The target was a YlxR family protein from a Desulfobacteraceae bacterium.

Target sequence: MASRKRHIPERTCIGCGAKQSKNELIRLVVDSGGLVVRDDWGKGRGAYVCPNNSCWKGLEKEHILRKAFGREGPIALHSELQGITWGNGNNEIEKRLF

Starting minibinder sequence: PSAENERLAERVAWILFRVGLNSKSFMIQFDMVLGILRLKRAKSDRELKETMRHVRRDLLRAAKDPDVRSYANEALAIVDEVLNQ

Predicted complex (target, then binder):
């Protein structure tokens, strides 16, 4: 029995404000050029977001990203993160990826 | 990347697509799309292997979901082939 729950820090989702274990959230960082990317354990300012459509969709707004990262200059999701969900139209996602 | 590794990466990318297509989990879908995009942009065997290590972690999580487990395990075998070169 290898539960590690009490050793996993919680973080607040920048989309909805809910607190969850950071393992249940997507971690994002911003590079020096103002592009927000998925972080896998890297350095830099981290922000966390719930892995659902509504919280993720809010991140398309620049002012949300500026507030989350404390940044005055231009900031946007890296293009690899835009339109990432399998919403409607599987043909569209296949064409985009291949 | 080498010709062999480009071919293996393409096979992995198509399996990642099937994993995302057959999952209802936003996290799995998100990770599969990112994996595909990063595999396609890798410029060397070193970058490809780095991406494969991250893809491997994401596939291990996906394999816990019975809806996509067989696809995830199929991709893992190829990822491990690349990483064990």
């Amino acid at each position: 029995m290898a539960s590690r729950k009490r050793h996993i820090p919680e973080r607040t989702c920048i989309g909805c404000g809910a607190k969850q274990s950071k393992n249940e959230l997507i971690r994002l960082v911003v590079d020096s050029g103002g592009l927000v990317v998925r972080d896998d354990w890297g350095k830099g300012r981290g922000a966390y977001v719930c892995p659902n459509n509504s919280c993720w969709k809010g991140l398309e707004k620049e002012h949300i990203l500026r507030k989350a990262f404390g940044r005055e200059g231009p900031i946007a999701l890296h293009s690899e993160l835009q339109g990432i969900t399998w919403g409607n139209g599987n043909n569209e996602i296949e064409k985009r990826l291949f | 990347p080498s010709a062999e590794n480009e071919r293996l990466a393409e096979r992995v990318a198509w399996i990642l697509f099937r994993v995302g297509l057959n999952s209802k989990s936003f996290m799995i879908q998100f990770d599969m799309v990112l994996g595909i995009l990063r595999l396609k942009r890798a410029k060397s065997d070193r970058e490809l292997k780095e991406t494969m290590r991250h893809v491997r972690r994401d596939l291990l999580r996906a394999a816990k979901d019975p809806d996509v487990r067989s696809y995830a395990n199929e991709a893992l075998a190829i990822v491990d082939e690349v990483l064990n070169q």

Every structure and every effect on binding described here was predicted by computation, and none was measured.

## Variant 1: F26W and M32I

Together, F26W and M32I in binder helix 2 were predicted to leave binding essentially unchanged. Binder F26 had rested against target I26, P51, N52, N53, W56 and T85, whereas the bulkier tryptophan kept only P51 and N52. Position 32 made no lasting contact with either side chain. Elsewhere, binder M27 reached target E24 and binder L37 left target E80. The starting design remained the parent.

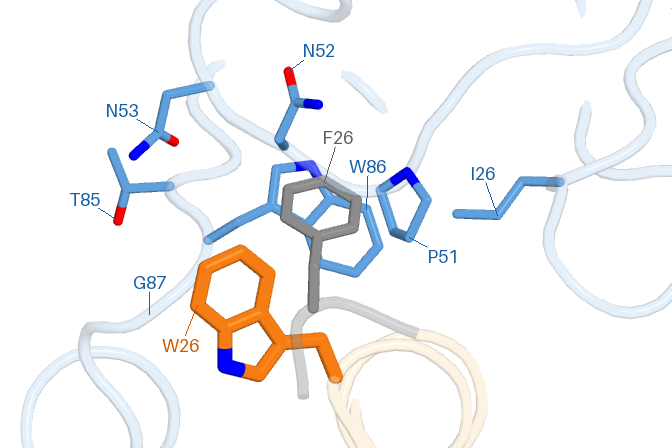
F26W near target I26, P51 and N52, with the old side chain in gray, the new one in orange and target residues in blue. Throughout, dashed lines are the polar contacts of just the one model drawn; the text goes by what most predictions agree on, which may be fewer bonds.

## Variant 2: R38V

The helix 2 substitution R38V was expected to reduce affinity. Binder R38 had formed a salt bridge with target E80, which a short, uncharged valine cannot supply. The variant could not be placed reliably on the target, so its new contacts were unknown.

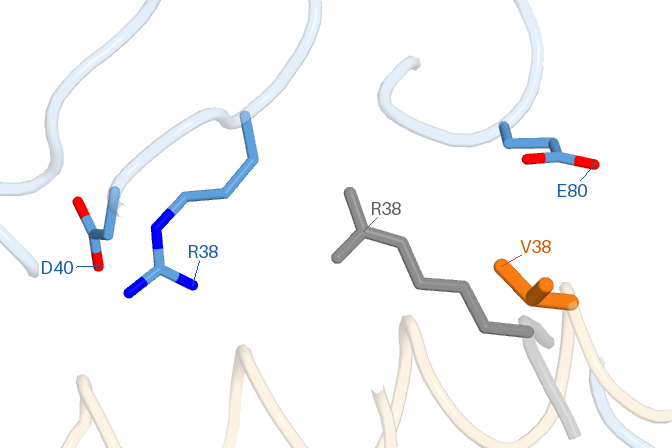
Binder R38V with target R38, D40 and E80.

## Variant 3: R38N

R38N, at the same binder position, was predicted to weaken binding. The modelled complex was again uncertain. Asparagine is polar but lacks the charge and reach of arginine, so this result and that for valine suggested that the pairing with target E80 mattered.

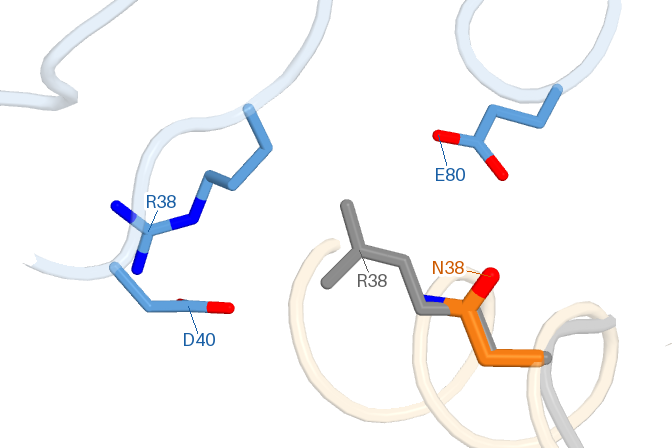
Binder R38N overlaid on the parent's pose, with target R38, D40 and E80.

## Variant 4: F17H

Weaker binding was predicted for F17H in binder helix 1. The phenylalanine had lain among target W86, I93, E94, L97 and F98, a largely hydrophobic patch. A smaller, more polar ring probably suited that surface less well, although no dependable binding arrangement emerged to show how.

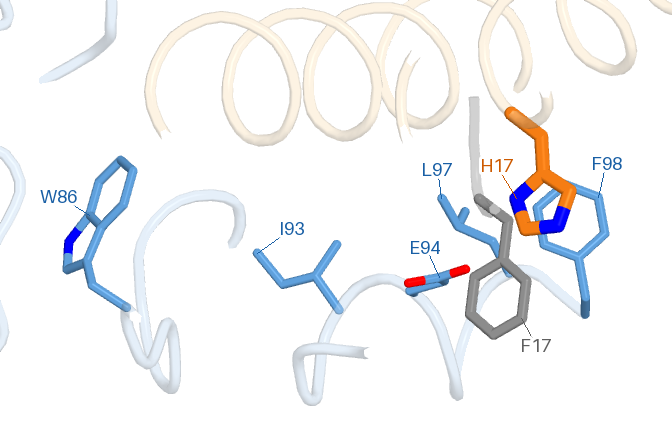
F17H beside target W86, I93, E94, L97 and F98.

## Variant 5: L21Y and M32Q

Combining L21Y with M32Q was expected to reduce affinity. Binder L21, in helix 1, had touched target W86 and N90, while M32, in helix 2, had no regular partner on the target. The variant's placement was unresolved, and the effect of the bulkier tyrosine could not be separated from that of the more polar glutamine.

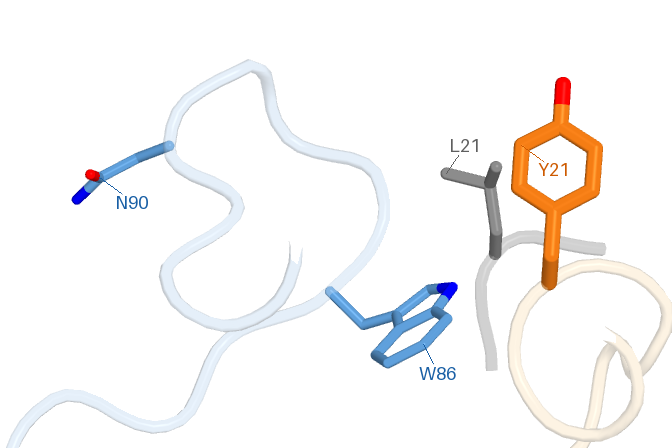
L21Y with target W86 and N90.

## Variant 6: R41S

With R41S in binder helix 2, predicted affinity stayed about level. The arginine's salt bridge to target E80 disappeared, and serine made no stable contact in its place. Binder R38 also paired with E80 in the parent, which may have made R41 dispensable. The substitution was not carried forward.

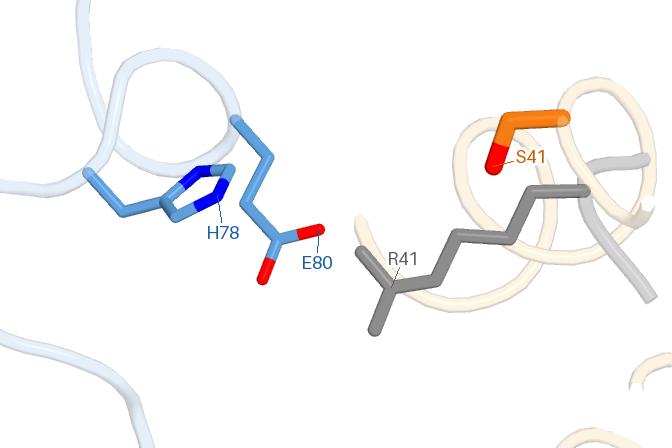
R41S near target H78 and E80.

## Variant 7: F17W and Q29N

The pair F17W and Q29N was predicted to weaken binding. Tryptophan at binder position 17 retained target I93, E94, L97 and F98 but lost W86. In helix 2, N29 also gave up target W86 and hydrogen-bonded to N90 instead. Binder A13 and W14 lost contact with target F98 and E94, respectively, while binder H54 gained a hydrogen bond to target W41. The new polar contacts may not have repaid the lost packing, but neither substitution could be blamed alone.

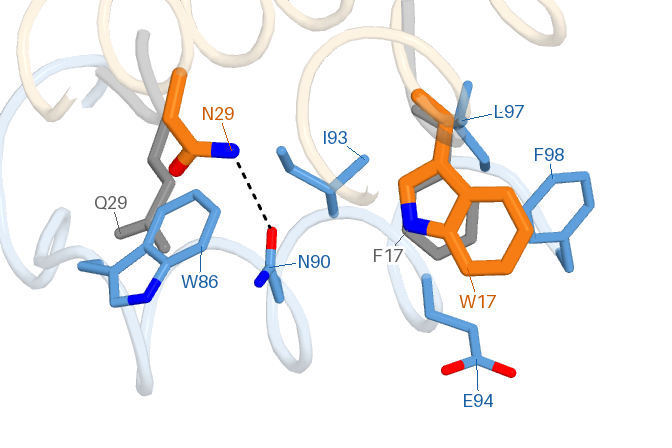
F17W and Q29N with target W86, N90, I93, E94, L97 and F98.

## Variant 8: F17Y

F17Y was expected to have little effect on affinity. The binder's tyrosine kept target W86, E94 and F98 while releasing I93 and L97. Set beside the histidine result, this suggested that a ring resembling phenylalanine suited the site and that an added hydroxyl was tolerated. The parent kept F17.

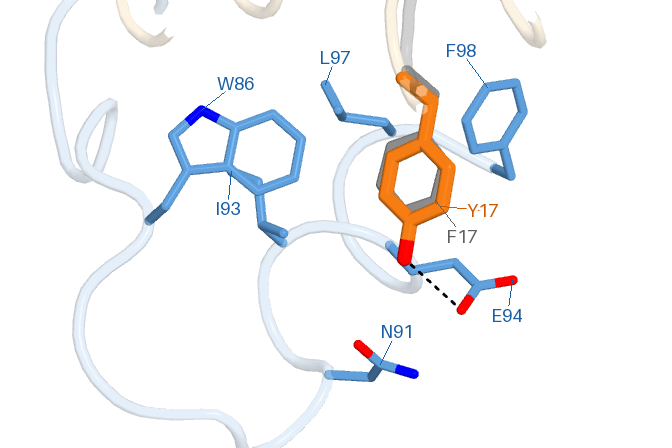
F17Y among target W86, I93, E94, L97 and F98.

## Variant 9: F30Y and L34K

A large reduction in affinity was expected from F30Y with L34K, both in binder helix 2. F30 had been seated among target I26, R38, W56, L81 and I84, and L34 against target R38, E80, L81 and I84. No reliable complex was obtained. Bringing a hydroxyl into this mostly hydrophobic patch, or a positive charge close to target R38, could each have been costly.

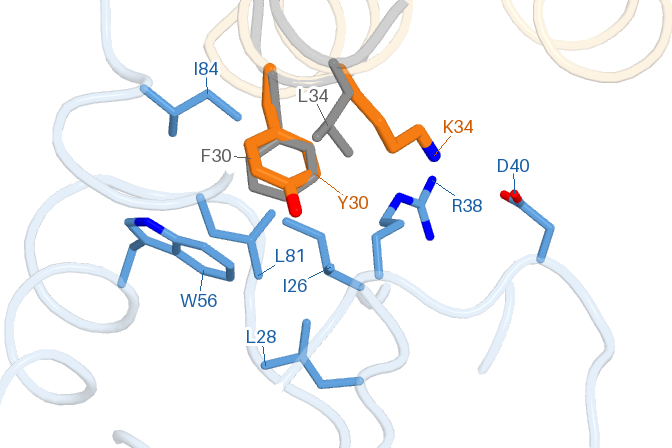
F30Y and L34K overlaid on the parent's pose, with target I26, R38, W56, L81 and I84.

## Variant 10: F26H

On its own, F26H was predicted to strengthen binding greatly. The phenylalanine had spread over target I26, P51, N52, N53, W56 and T85. Binder H26 instead lay against target P51 and W86, hydrogen-bonded to the P51 backbone, and formed a hydrogen bond from its own backbone to W86. A compact polar ring apparently allowed interactions that neither phenylalanine nor tryptophan had achieved.

Binder M27, F30 and L37 gained contacts with target E24, W86 and R96, respectively. In helix 1, A13 lost target F98, W14 lost target E94 and F17 lost target W86. This variant became the parent.

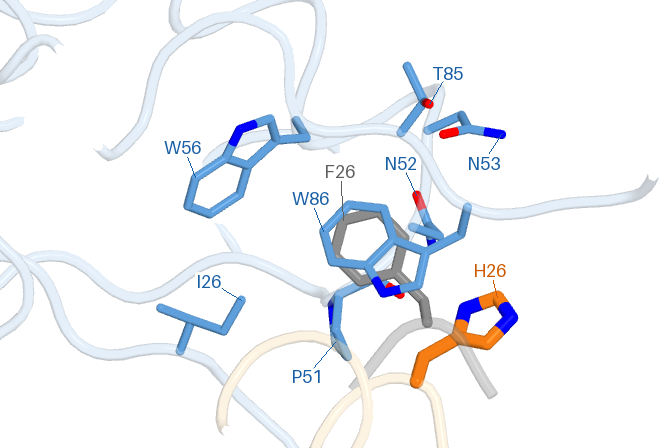
F26H with target I26, P51, N52, W56 and W86.

## Variant 11: K40M

Made in the new parent, K40M was predicted to weaken binding sharply. Binder K40, in helix 2, had hydrogen-bonded to the backbone of target L97. Methionine, whose side chain cannot donate such a bond, had no persistent contact, and binder L37 also lost target R96. The lysine may have helped secure this stretch of the target in this parent.

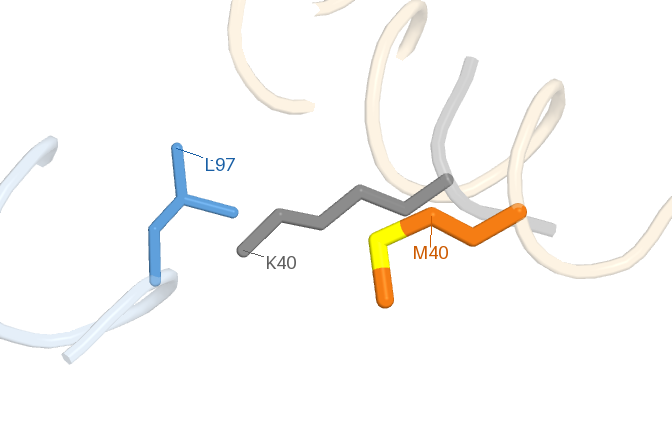
K40M beside target L97.

## Variant 12: F30L and L34R

F30L together with L34R was expected to reduce affinity substantially. Binder F30 had contacted target I26, R38, W56, L81, I84 and W86, and binder L34 had met target R38 and E80. The variant's binding geometry was uncertain. Leucine may have underfilled the space left by the aromatic ring, and arginine may have been repelled by target R38, but their effects were not separated.

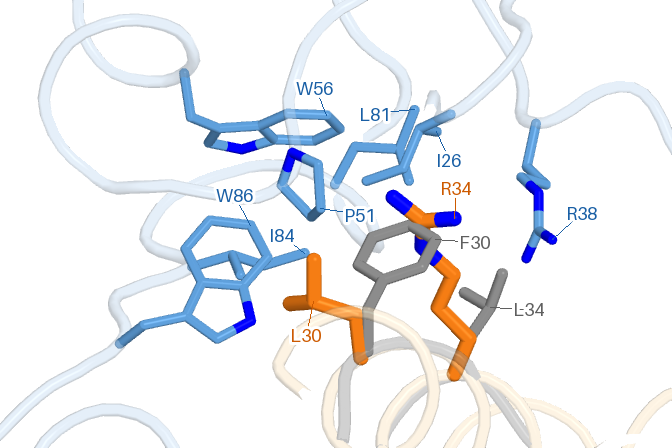
F30L and L34R overlaid on the parent's pose, with target I26, R38, W56, L81, I84 and W86.

## Variant 13: V33L and L37R

Enhanced affinity was expected for V33L with L37R in binder helix 2. Position 33 shifted from target I93 to I84 as valine became the longer leucine. Where L37 had touched target R96, R37 lay along target E80 and hydrogen-bonded to the backbones of E80 and Q82. Binder R38 also gained a hydrogen bond to the backbone of target R38. Arginine is well suited to reaching backbone carbonyls, though the gain could have come from either substitution. Both were carried forward in the new parent.

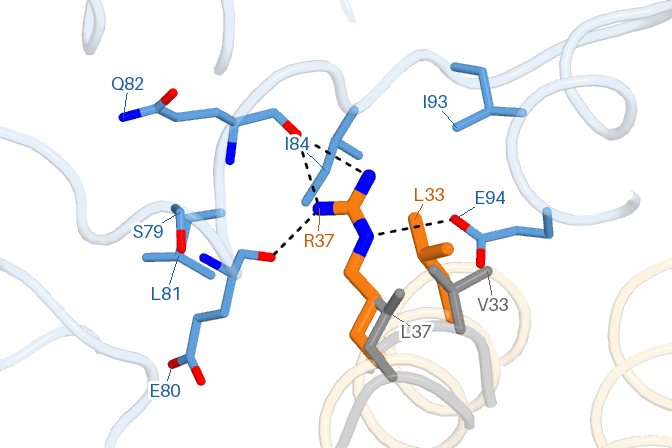
V33L and L37R with target E80, Q82, I84 and I93.

## Variant 14: M27I and L34W

The helix 2 substitutions M27I and L34W were predicted to weaken binding severely. Binder M27 had extended over target E24, L25 and I26, and binder L34 had sat against target R38 and E80. No trustworthy structure of the complex resulted. Branched isoleucine may have lacked methionine's flexible reach, or tryptophan may have been too large for its site.

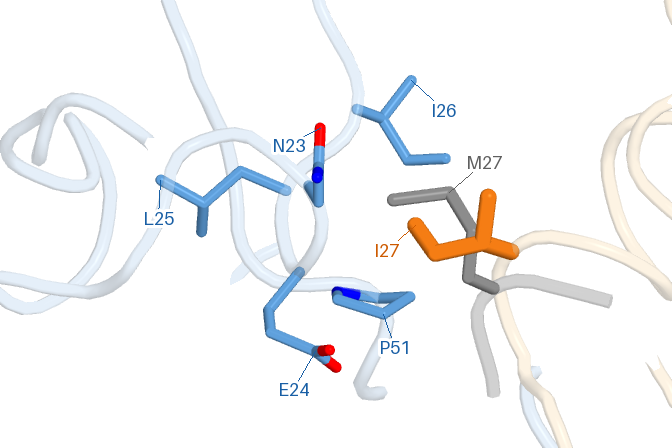
M27I near target E24, L25, I26 and P51.

## Variant 15: M27Y and F30K

Much weaker binding was predicted when M27Y was paired with F30K. In the parent, M27 covered target E24 through I26, and F30 occupied the patch around target W56, L81 and I84. New contacts could not be assigned with confidence. Burying a lysine in that patch would plausibly be unfavorable, although the rigid tyrosine could also have contributed.

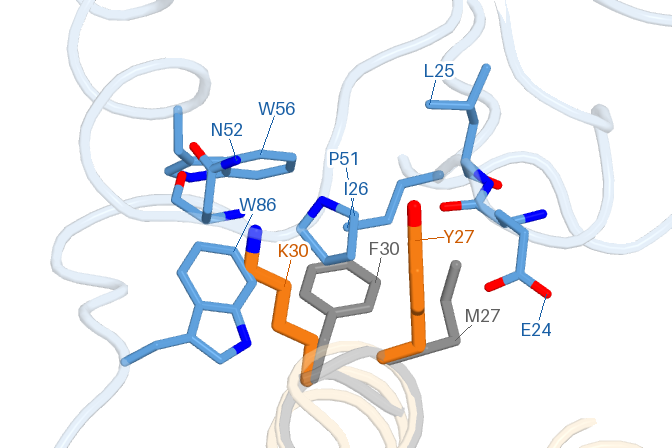
M27Y and F30K overlaid on the parent's pose, with target E24, L25, I26, W56 and W86.

## Variant 16: R41L and E50L

No appreciable change in affinity was expected from R41L with E50L. Leucine at binder position 41 gave up the packing and salt bridge with target E80, and position 50, in helix 3, had no consistent target contact before or after. Binder H54 also lost a hydrogen bond to target D40. As with serine, the R41 salt bridge appeared expendable. The parent was retained.

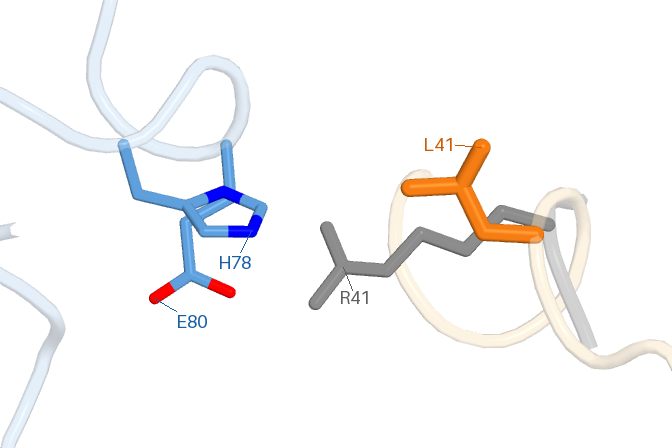
R41L with target H78 and E80.

## Variant 17: L21S and I36W

L21S and I36W together left predicted binding about where it was. In binder helix 1, S21 touched target E94, whereas L21 had no sustained contact in this parent. In helix 2, W36 met target F98 in place of the contact between I36 and target L97. The hydrogen bond from binder H54 to target D40 was lost. These exchanges may have offset one another, and neither substitution was kept.

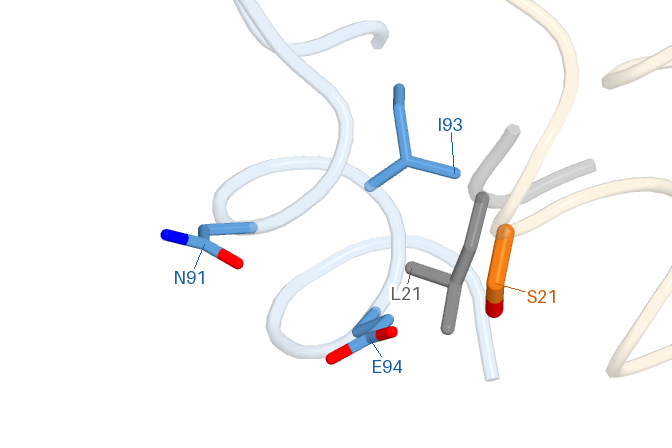
L21S near target N91, I93 and E94.

## Variant 18: L34I and K40M

L34I combined with K40M was predicted to strengthen binding. Binder I34 contacted target R38 and E80, just as leucine had. K40 only grazed target R96 and L97 in this parent, and M40 had no stable contact. Binder W14 lost target F98, and binder I36 lost target L97. These contacts did not explain the gain.

K40M alone had been strongly unfavorable in variant 11, when the lysine still hydrogen-bonded to target L97. That bond was absent from the present parent, which may have made the lysine easier to replace. Both substitutions were kept.

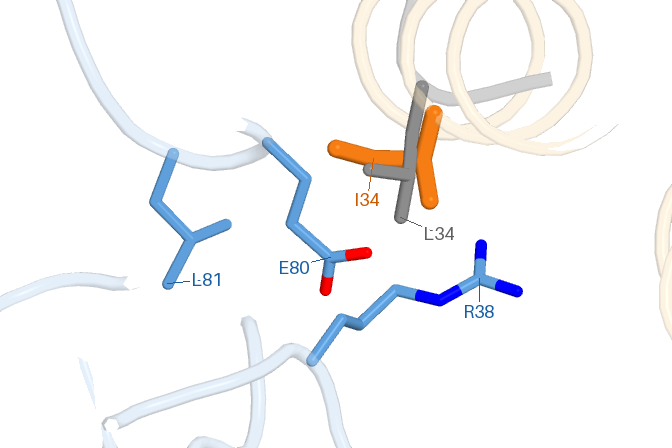
L34I with target R38, E80 and L81.

## The final design and the target's preferences

Variant 18 was the best design overall. It carried F26H, V33L, L34I, L37R and K40M, had a confidently modelled interface, and was predicted to bind much more strongly than the starting design.

Final sequence: PSAENERLAERVAWILFRVGLNSKSHMIQFDMLIGIRRLMRAKSDRELKETMRHVRRDLLRAAKDPDVRSYANEALAIVDEVLNQ

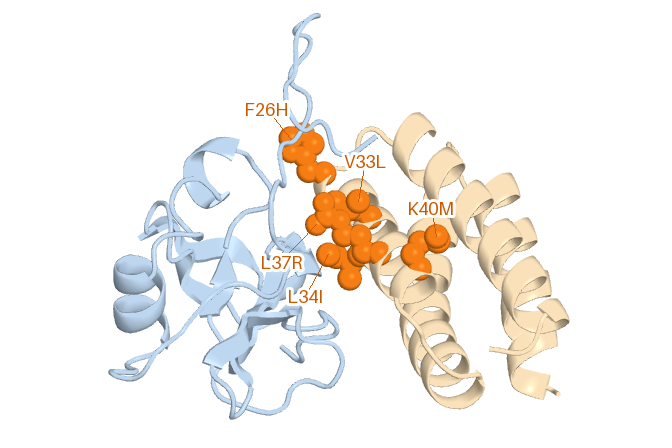
The whole final complex, with the target in pale blue, the binder in pale orange and side chains that differ from the start as orange spheres.

The predictions favored an interface carried mainly by binder helix 2, with a hydrophobic center flanked by hydrogen bonds to the target backbone. At one end, histidine at position 26 engaged target P51 and W86, and gave the only gain traceable to a single substitution. In the center, the favored design had flexible M27 over target E24 through I26, aromatic F30 against target W56, L81 and I84, and medium-sized aliphatic residues at positions 33 and 34. At the other end, binder R37 hydrogen-bonded to the backbones of target S79, E80 and Q82, while binder R38 paired with target D40 and E80. In helix 1, phenylalanine or tyrosine suited position 17, facing target F98.

The predictions disfavored histidine at binder position 17 and short, neutral replacements for binder R38. Every variant that replaced F30, or put a charged or very bulky residue at position 34, was expected to lose much affinity, although each carried a second substitution. Binder position 41 tolerated the loss of its charge, whereas lysine at position 40 appeared worth keeping as long as it hydrogen-bonded to the target backbone.